# Substitutions in a nanobody against an Avibacterium YbjN domain protein

## The starting design

The target was a YbjN domain-containing protein from Avibacterium, possibly a single domain of it, and the binder was a 113-residue nanobody. All structures and binding outcomes here were computed, not measured.

Target sequence: MSNQYTAIELKETLLDQGYREVYIFNEDLVVVKAYGRTYLLGLYPDGDIQILYMLKENSPFSLSKINELNSDYRNASFFTGKDDENTLIVQFTITGLGEKLTPRKVVEGLERADAILRSVDFDDLLD

Starting nanobody: QVQLQESGGGLVQAGGSLRLSCAASGNINIALYAGWYRQAPGKEREFVAAILWNGKTYYADSVKGRFTISRDNAKNTVYLQMNSLKPEDTAVYYCASEFYDYWGQGTQVTVSS

A model of the two together, with the target as the first chain:
């Protein structure tokens, strides 16, 4: 029995938990629109779920400020897009540590991602 | 004001090629996701191709090997190179960004036999 959610299973889980806009992009990728944002949820064979958020600005992000920001969070990584310094990418990983993630842990991961993003002053990160 | 603008459609003979472009206004994030969809008369809109932030590309089986999606982040533009066109490729082609939050008006592609 695999620890990995299927995309269909994850969508059903999130709908059951009260999310209203959950879309399957493909077998490994589910899109969740919640908390005023679009999140991309990647499904991994070991059962981990990676949450991705992206923000585009009209000015480049400061790499030194992003580096400092990364030191403040144990469960988030911040970086610019490939060849696109105007785009900030934020990654969060929900790790089951060898066990399948429960629906509660999936929801808590999304809630923590939202909480972290609300705590960041994105304008302060611009050059 | 148009936020995503497709261009490059037209009438082409079977076996021919077209290159579609989709220019996004500067605040639209094609770097996360950019996709092409198409809709033939009387049919539902169907997926054609997509490119993700990490550069990975995806294609519908019906176009794999004939169509190529690419992106120029500096120009905030995504492209669809369509080769070996067939009459069944006739449709209005739409670009989409930010996982379906933004859609263009569409550009008509007509492939004659």
């Amino acid at each position: 029995m695999s620890n990995q959610y299927t995309a269909i299973e994850l969508k059903e889980t999130l709908l059951d938990q009260g999310y209203r806009e959950v879309y399957i992009f493909n077998e490994d990728l589910v899109v969740v629109k919640a908390y005023g944002r679009t999140y991309l949820l990647g499904l991994y064979p070991d059962g981990d779920i990676q949450i991705l958020y992206m923000l585009k600005e009209n000015s480049p992000f400061s790499l030194s400020k992003i580096n400092e920001l990364n030191s403040d969070y144990r469960n988030a990584s911040f970086f610019t897009g490939k060849d696109d310094e105007n785009t900030l990418i934020v990654q969060f990983t929900i790790t089951g540590l060898g066990e399948k993630l429960t629906p509660r842990k999936v929801v808590e991961g999304l809630e923590r991602a939202d909480a972290i993003l609300r705590s960041v002053d994105f304008d302060d990160l611009l050059d | 004001q148009v936020q995503l603008q497709e261009s490059g459609g037209g009438l082409v003979q079977a076996g021919g090629s077209l290159r579609l472009s989709c220019a996004a206004s500067g605040n639209i994030n094609i770097a996360l996701y950019a996709g092409w969809y198409r809709q033939a008369p009387g049919k539902e809109r169907e997926f054609v191709a997509a490119i993700l932030w990490n550069g990975k590309t995806y294609y519908a089986d019906s176009v794999k090997g004939r169509f190529t999606i690419s992106r120029d982040n500096a120009k905030n533009t995504v492209y669809l190179q369509m080769n070996s066109l067939k009459p069944e490729d006739t449709a209005v082609y739409y670009c989409a960004s930010e996982f379906y939050d933004y859609w263009g008006q569409g550009t008509q592609v007509t492939v004659s036999s």

Numbering runs sequentially along each chain, without an antibody scheme. Residues belong to the nanobody unless marked as the target's.

The nanobody sat against the target's β-strands. Tyr33 in CDR1 and Ala50 and Tyr58 in CDR2 gathered around target Phe25. Leu32 and Trp53 met target Met54, and Asn29 lay against target Lys56. In CDR3, Phe99 covered a hydrophobic patch and Asp101 formed a salt bridge with target Lys33.

Each mutant was built on, and compared with, the best design so far, called the template.

## Ala31Gly and Asn54Asp

Ala31 in CDR1 grazed target Met54, Asp84 and Thr87, while Asn54 in CDR2 had no stable partner. The pair was predicted to enhance affinity and entered the template. Gly31 only brushed target Met54 and Asp54 remained free, so the contacts did not explain the gain.

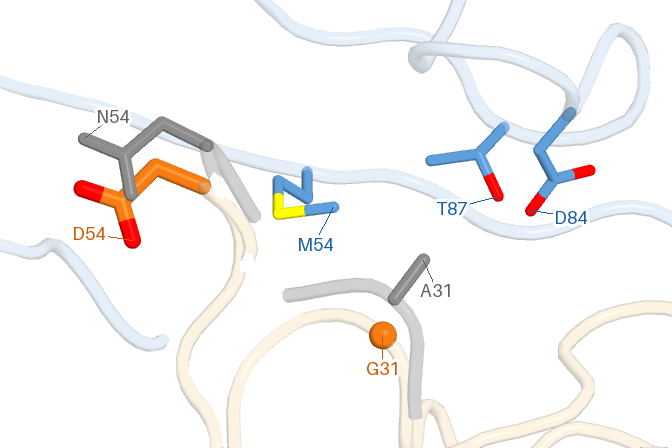
Ala31Gly and Asn54Asp near target Met54, Asp84 and Thr87, with old side chains gray, new ones orange and target residues blue. These views use one predicted model apiece and draw its polar contacts as dashes; some don't hold up in repeat predictions, and the text doesn't count them.

## Asn29Ala and Asp101Gln

Asn29 rested on target Lys56, and Asp101 paired with target Lys33. These substitutions greatly hurt predicted binding. No reliable pose emerged, perhaps because neutral glutamine cannot form the salt bridge.

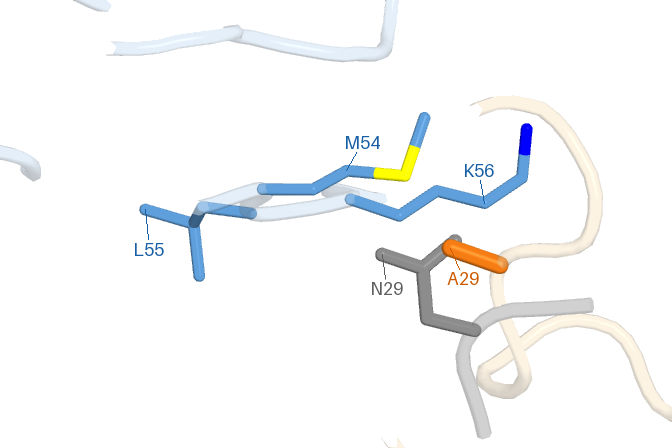
Asn29Ala with target Met54, Leu55 and Lys56.

## Leu52Phe and Asp101Asn

Leu52 in CDR2 contacted target Phe25, and Asp101 supplied the salt bridge. This mutant's modelled binding was far weaker than the template's, and its placement was uncertain. Asparagine keeps aspartate's shape without its charge, though the bulkier Phe52 could also have been responsible.

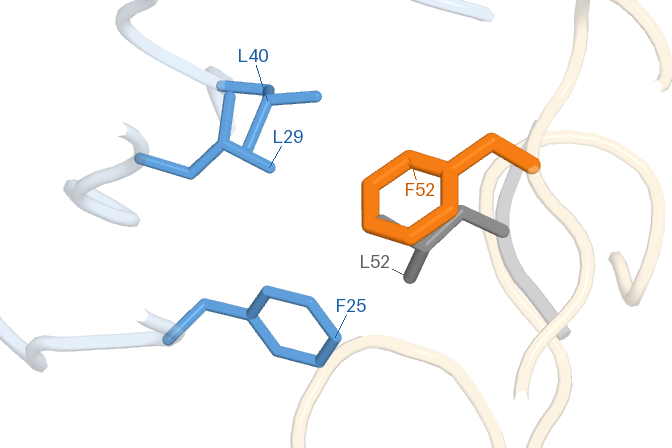
Leu52Phe with target Phe25, Leu29 and Leu40.

## Asn27Ser and Asn29Asp

In CDR1, Asn27 skimmed target Lys56 and Asn58, while Asn29 leaned on that lysine. Computed target engagement was reduced. Ser27 had no lasting contact, and Leu32 lost target Leu40. Asp29 still met the lysine without a salt bridge, suggesting that its charge brought little benefit.

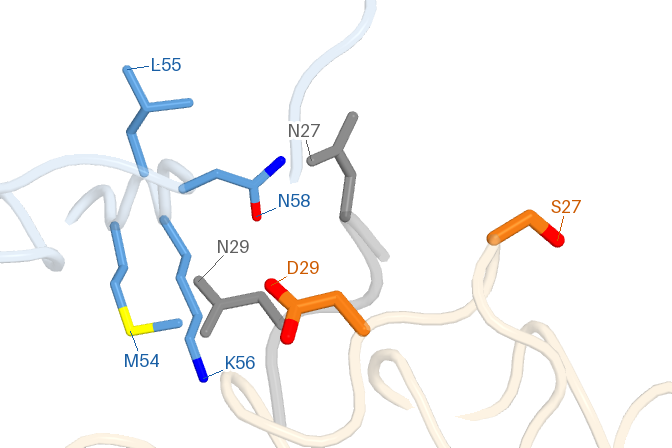
Asn29Asp and Asn27Ser with target Met54, Leu55, Lys56 and Asn58.

## Tyr33Asp, Leu52Asp and Trp53His

Tyr33 and Leu52 bordered target Phe25, and Trp53 covered target Leu40, Leu52 and Met54. With all three replaced, predicted binding got worse. The pose was unresolved; two carboxylates and a smaller, polar ring probably suited this oily surface poorly.

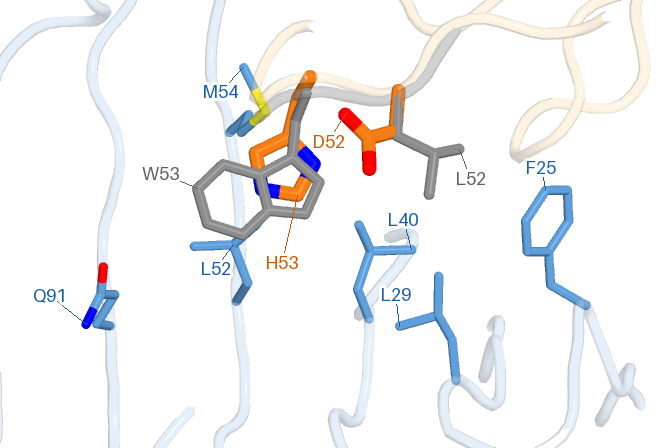
Trp53His and Leu52Asp, laid onto the template's pose, with target Phe25, Leu40, Leu52 and Met54.

## Phe99Ile and Asp101Glu

Phe99 lay on target Phe25, Val31 and Leu40, and its backbone hydrogen-bonded to target Lys33, the partner of Asp101. The substitutions were predicted to reduce affinity sharply, and gave no dependable pose. Isoleucine lacks a broad ring, and glutamate's extra length may have misplaced the charge.

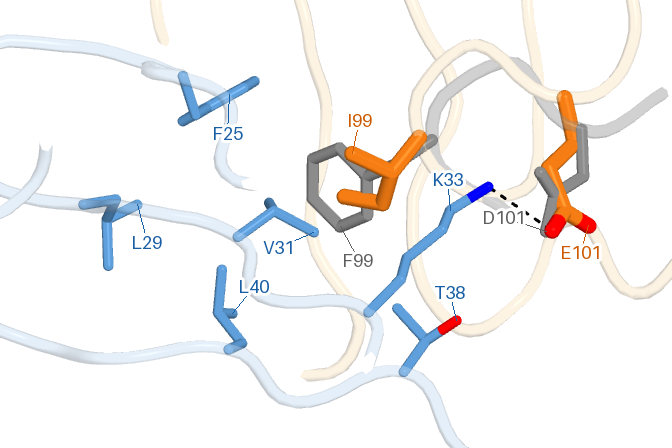
Phe99Ile and Asp101Glu with target Phe25, Val31, Lys33 and Leu40.

## Gly31Glu and Ala50Pro

Gly31 lightly touched target Met54, and Ala50 abutted target Phe25. The pair hurt modelled binding severely, leaving the arrangement in doubt. Proline may have distorted the backbone, or glutamate may have been repelled by nearby target Asp84.

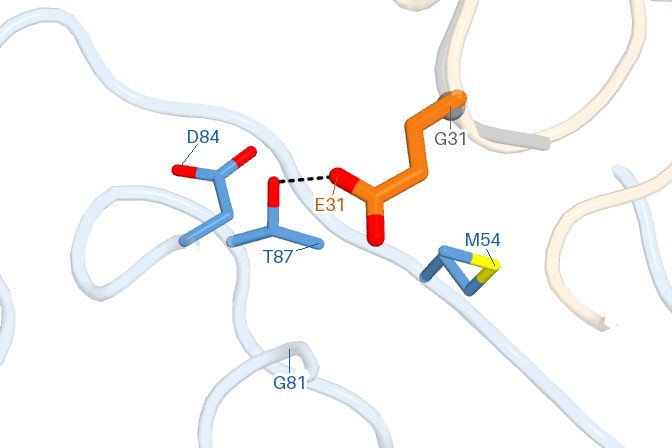
Gly31Glu with target Met54, Gly81, Asp84 and Thr87.

## Leu32Ile, Glu98Asp and Phe99Trp

Leu32 contacted target Leu40 and Met54. Glu98 and Phe99 made backbone hydrogen bonds to target Lys33, and the phenyl ring covered target Phe25, Val31 and Leu40. Predicted binding was far stronger than the template's, and all three substitutions were carried forward.

Trp99 kept the old contacts and added target Leu29 and Thr38, while Tyr100 now reached target Tyr23. Ile32 retained only target Met54, and Asp98 merely grazed target Lys33. The larger indole plausibly buried more nonpolar surface, but its contribution was not isolated.

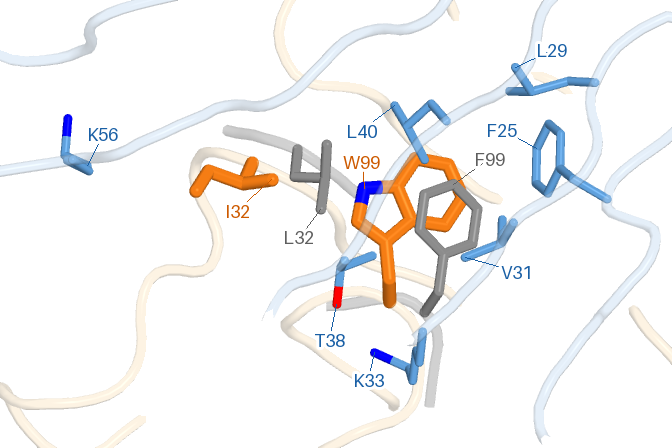
Phe99Trp and Leu32Ile with target Phe25, Leu29, Val31, Lys33, Thr38, Leu40 and Lys56.

## Ile28Thr and Tyr100Trp

Ile28 in CDR1 had no regular partner, and Tyr100 in CDR3 rested on target Tyr23. Computed engagement improved, and this mutant became the template. Trp100 spanned target Tyr23, Phe25 and Val31, whereas Thr28 stayed free. Wider aromatic packing was the likelier cause, although the two changes were only tested together.

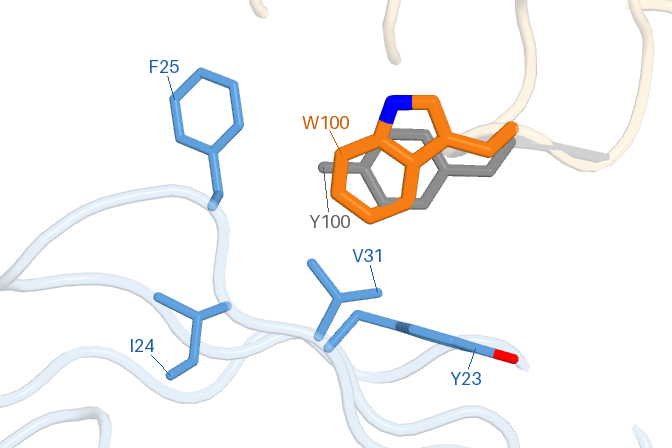
Tyr100Trp with target Tyr23, Ile24, Phe25 and Val31.

## Trp53Asp and Trp99Asp

Trp53 covered target Leu29, Leu40, Leu52 and Met54, and Trp99 spread over the adjoining patch. Here predicted binding got much worse, with no credible pose. Small, charged side chains presumably could not replace two indoles on hydrophobic ground.

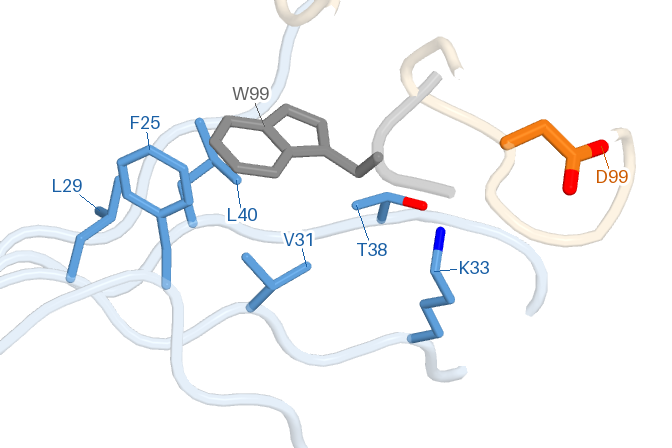
Trp99Asp, laid onto the template's pose, with target Phe25, Leu29, Val31 and Leu40.

## Asn29His and Leu52His

Asn29 met target Lys56, and Leu52 met target Phe25. The histidines were predicted to lower affinity greatly, and the pose was indeterminate. A polar ring may have been a poor replacement for leucine, or too bulky beside the lysine.

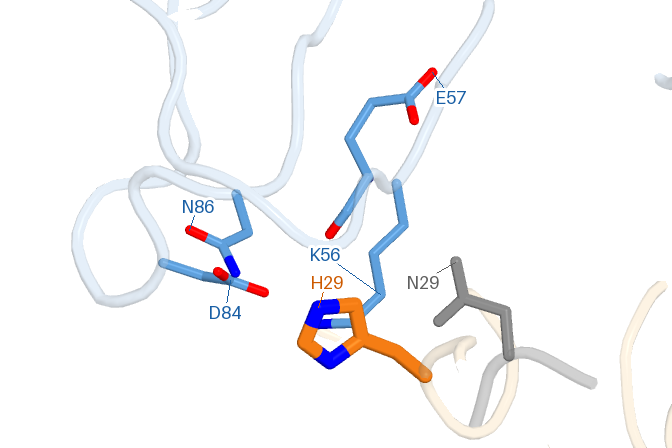
Asn29His, laid onto the template's pose, with target Lys56, Glu57, Asp84 and Asn86.

## Asn29Lys and Trp99Met

Asn29 adjoined target Lys56, while Trp99 covered target Phe25, Leu29, Val31, Thr38 and Leu40. The changes badly hurt computed binding, and no convincing pose was found. Like charges may have repelled at position 29, and flexible methionine lacks the indole's flat face.

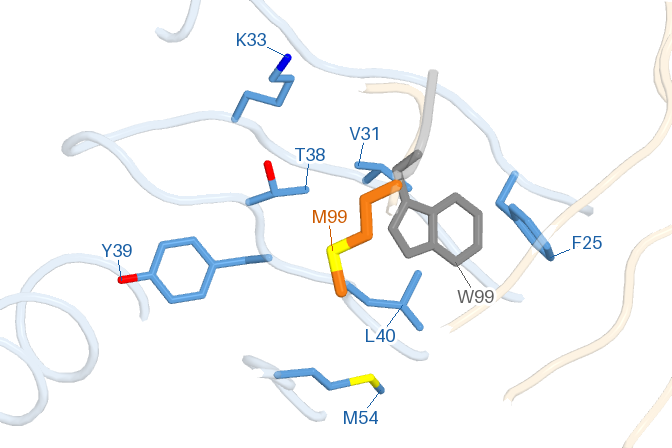
Trp99Met with target Phe25, Val31, Thr38, Leu40 and Met54.

## Asn29Leu and Ala50Gly

Asn29 touched target Lys56, and Ala50's methyl group touched target Phe25. Modelled binding was weaker than the template's. Leu29 preserved the lysine contact, but Gly50 had no steady partner and Trp99 lost target Leu29. Removing the methyl may have loosened the surrounding packing.

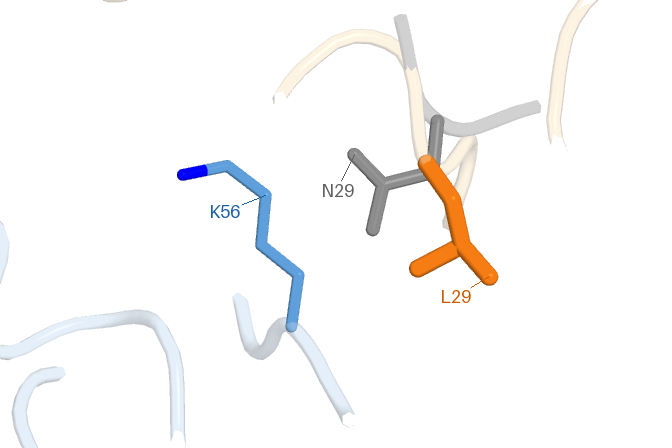
Asn29Leu with target Lys56.

## Tyr33Ser and Trp99Leu

The rings of Tyr33 and Trp99 both lay against target Phe25. Predicted engagement fell steeply, and the nanobody could not be placed with confidence. The smaller replacements probably left much of the patch uncovered.

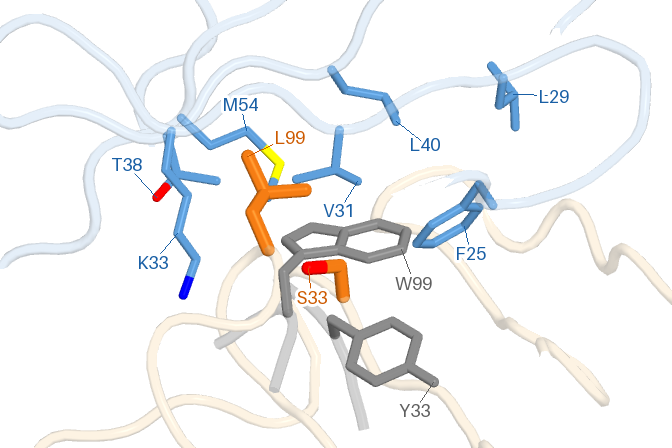
Trp99Leu and Tyr33Ser with target Phe25, Leu29, Val31, Leu40 and Met54.

## Asn29Glu and Trp99Tyr

Asn29 sat by target Lys56, and Trp99 on the hydrophobic patch. For this pair, computed binding got far worse and no trustworthy pose remained. Since phenylalanine had supported a pose at position 99, tyrosine's hydroxyl or the accompanying glutamate may have added to the cost of a smaller ring.

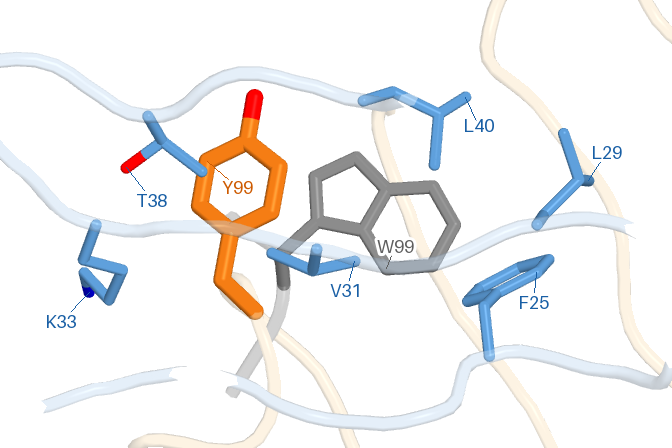
Trp99Tyr with target Phe25, Leu29, Val31, Thr38 and Leu40.

## Leu52Asn and Asp101Asn

Leu52 flanked target Phe25, and Asp101 balanced the charge of target Lys33. The asparagines were predicted to cut affinity drastically, with the pose left unsettled. They probably sacrificed both a nonpolar contact and the salt bridge.

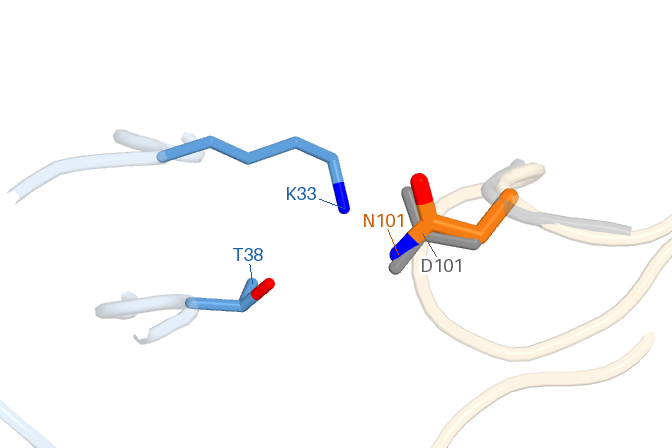
Asp101Asn, laid onto the template's pose, with target Lys33 and Thr38.

## Leu52Val and Trp99Ser

Leu52 and Trp99 shared target Phe25 as a partner. Shortening both greatly hurt modelled binding and yielded no reliable pose. Valine is a modest change, so losing the indole was the more probable cause.

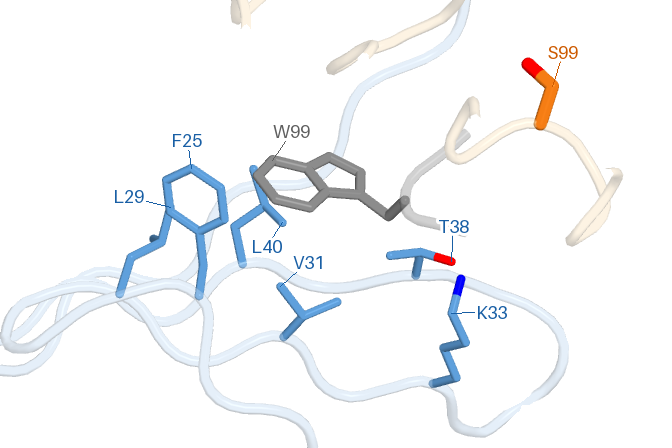
Trp99Ser, laid onto the template's pose, with target Phe25, Leu29, Val31 and Leu40.

## Tyr33Leu and Tyr58Ser

Both tyrosines pressed against target Phe25. Predicted binding was much weaker than the template's, and the orientation was uncertain. Even with Trp99 intact, the enclosure of that phenylalanine seemed to need at least one of these rings.

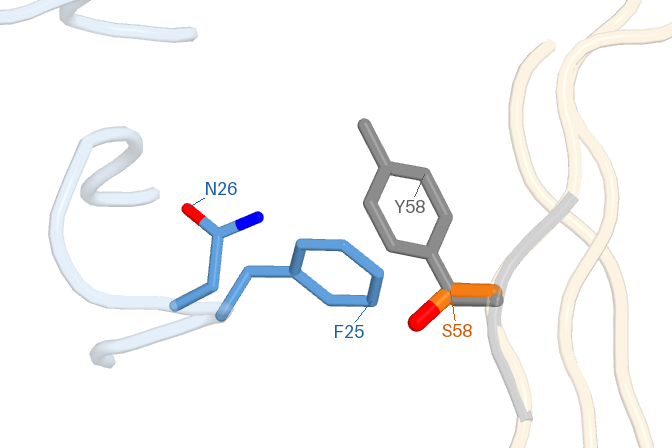
Tyr58Ser, laid onto the template's pose, with target Phe25 and Asn26.

## Asn29Trp and Trp100Leu

Asn29 bordered target Lys56, and Trp100 spanned target Tyr23, Phe25 and Val31. Computed engagement dropped sharply, without a well-defined pose. Leucine may have been too small to span those residues, or tryptophan too large at position 29.

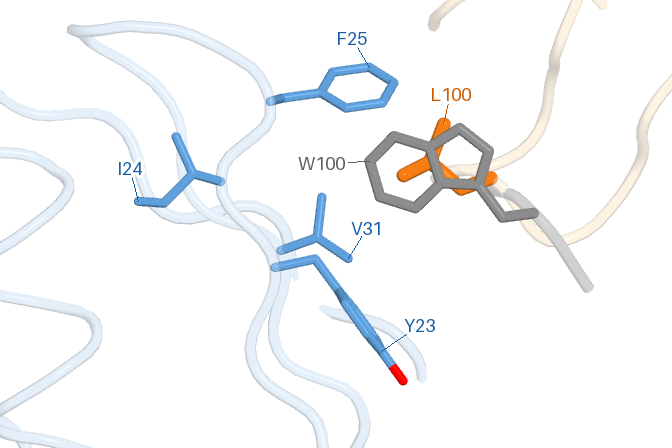
Trp100Leu with target Tyr23, Ile24, Phe25 and Val31.

## The final design

The best design carried Ile28Thr, Ala31Gly, Leu32Ile, Asn54Asp, Glu98Asp, Phe99Trp and Tyr100Trp. Its predicted binding was far better than the starting design's, although its interface was modelled with only moderate confidence.

Final nanobody: QVQLQESGGGLVQAGGSLRLSCAASGNTNIGIYAGWYRQAPGKEREFVAAILWDGKTYYADSVKGRFTISRDNAKNTVYLQMNSLKPEDTAVYYCASDWWDYWGQGTQVTVSS

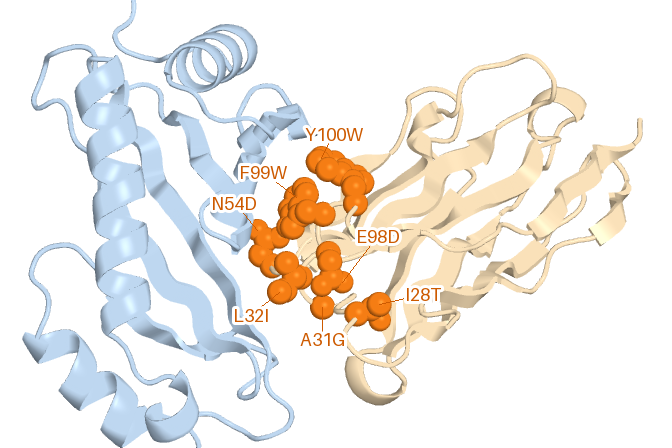
The final complex, with the target pale blue, the nanobody pale orange and side chains that differ from the start as orange spheres.

## What the target wants

The predictions favored broad aromatic coverage of the target's strands. Trp99 covered the patch around target Val31 and Leu40, Trp100 extended to target Tyr23, and Trp53 reached target Leu52 and Met54, the latter shared with Ile32. Target Phe25 was best enclosed by those two CDR3 tryptophans together with the rings of Tyr33 and Tyr58 and the aliphatic Ala50 and Leu52.

Among polar contacts, the predictions favored Asp101 and the backbone of residue 99 against target Lys33, and a small, neutral Asn29 beside target Lys56. Every mutant that replaced Asp101 or Asn29 fared worse, though each also carried another substitution.

The changes to avoid, by these predictions, are shrinking the aromatic side chains, putting polar or charged groups on the hydrophobic patch, and neutralizing or lengthening Asp101.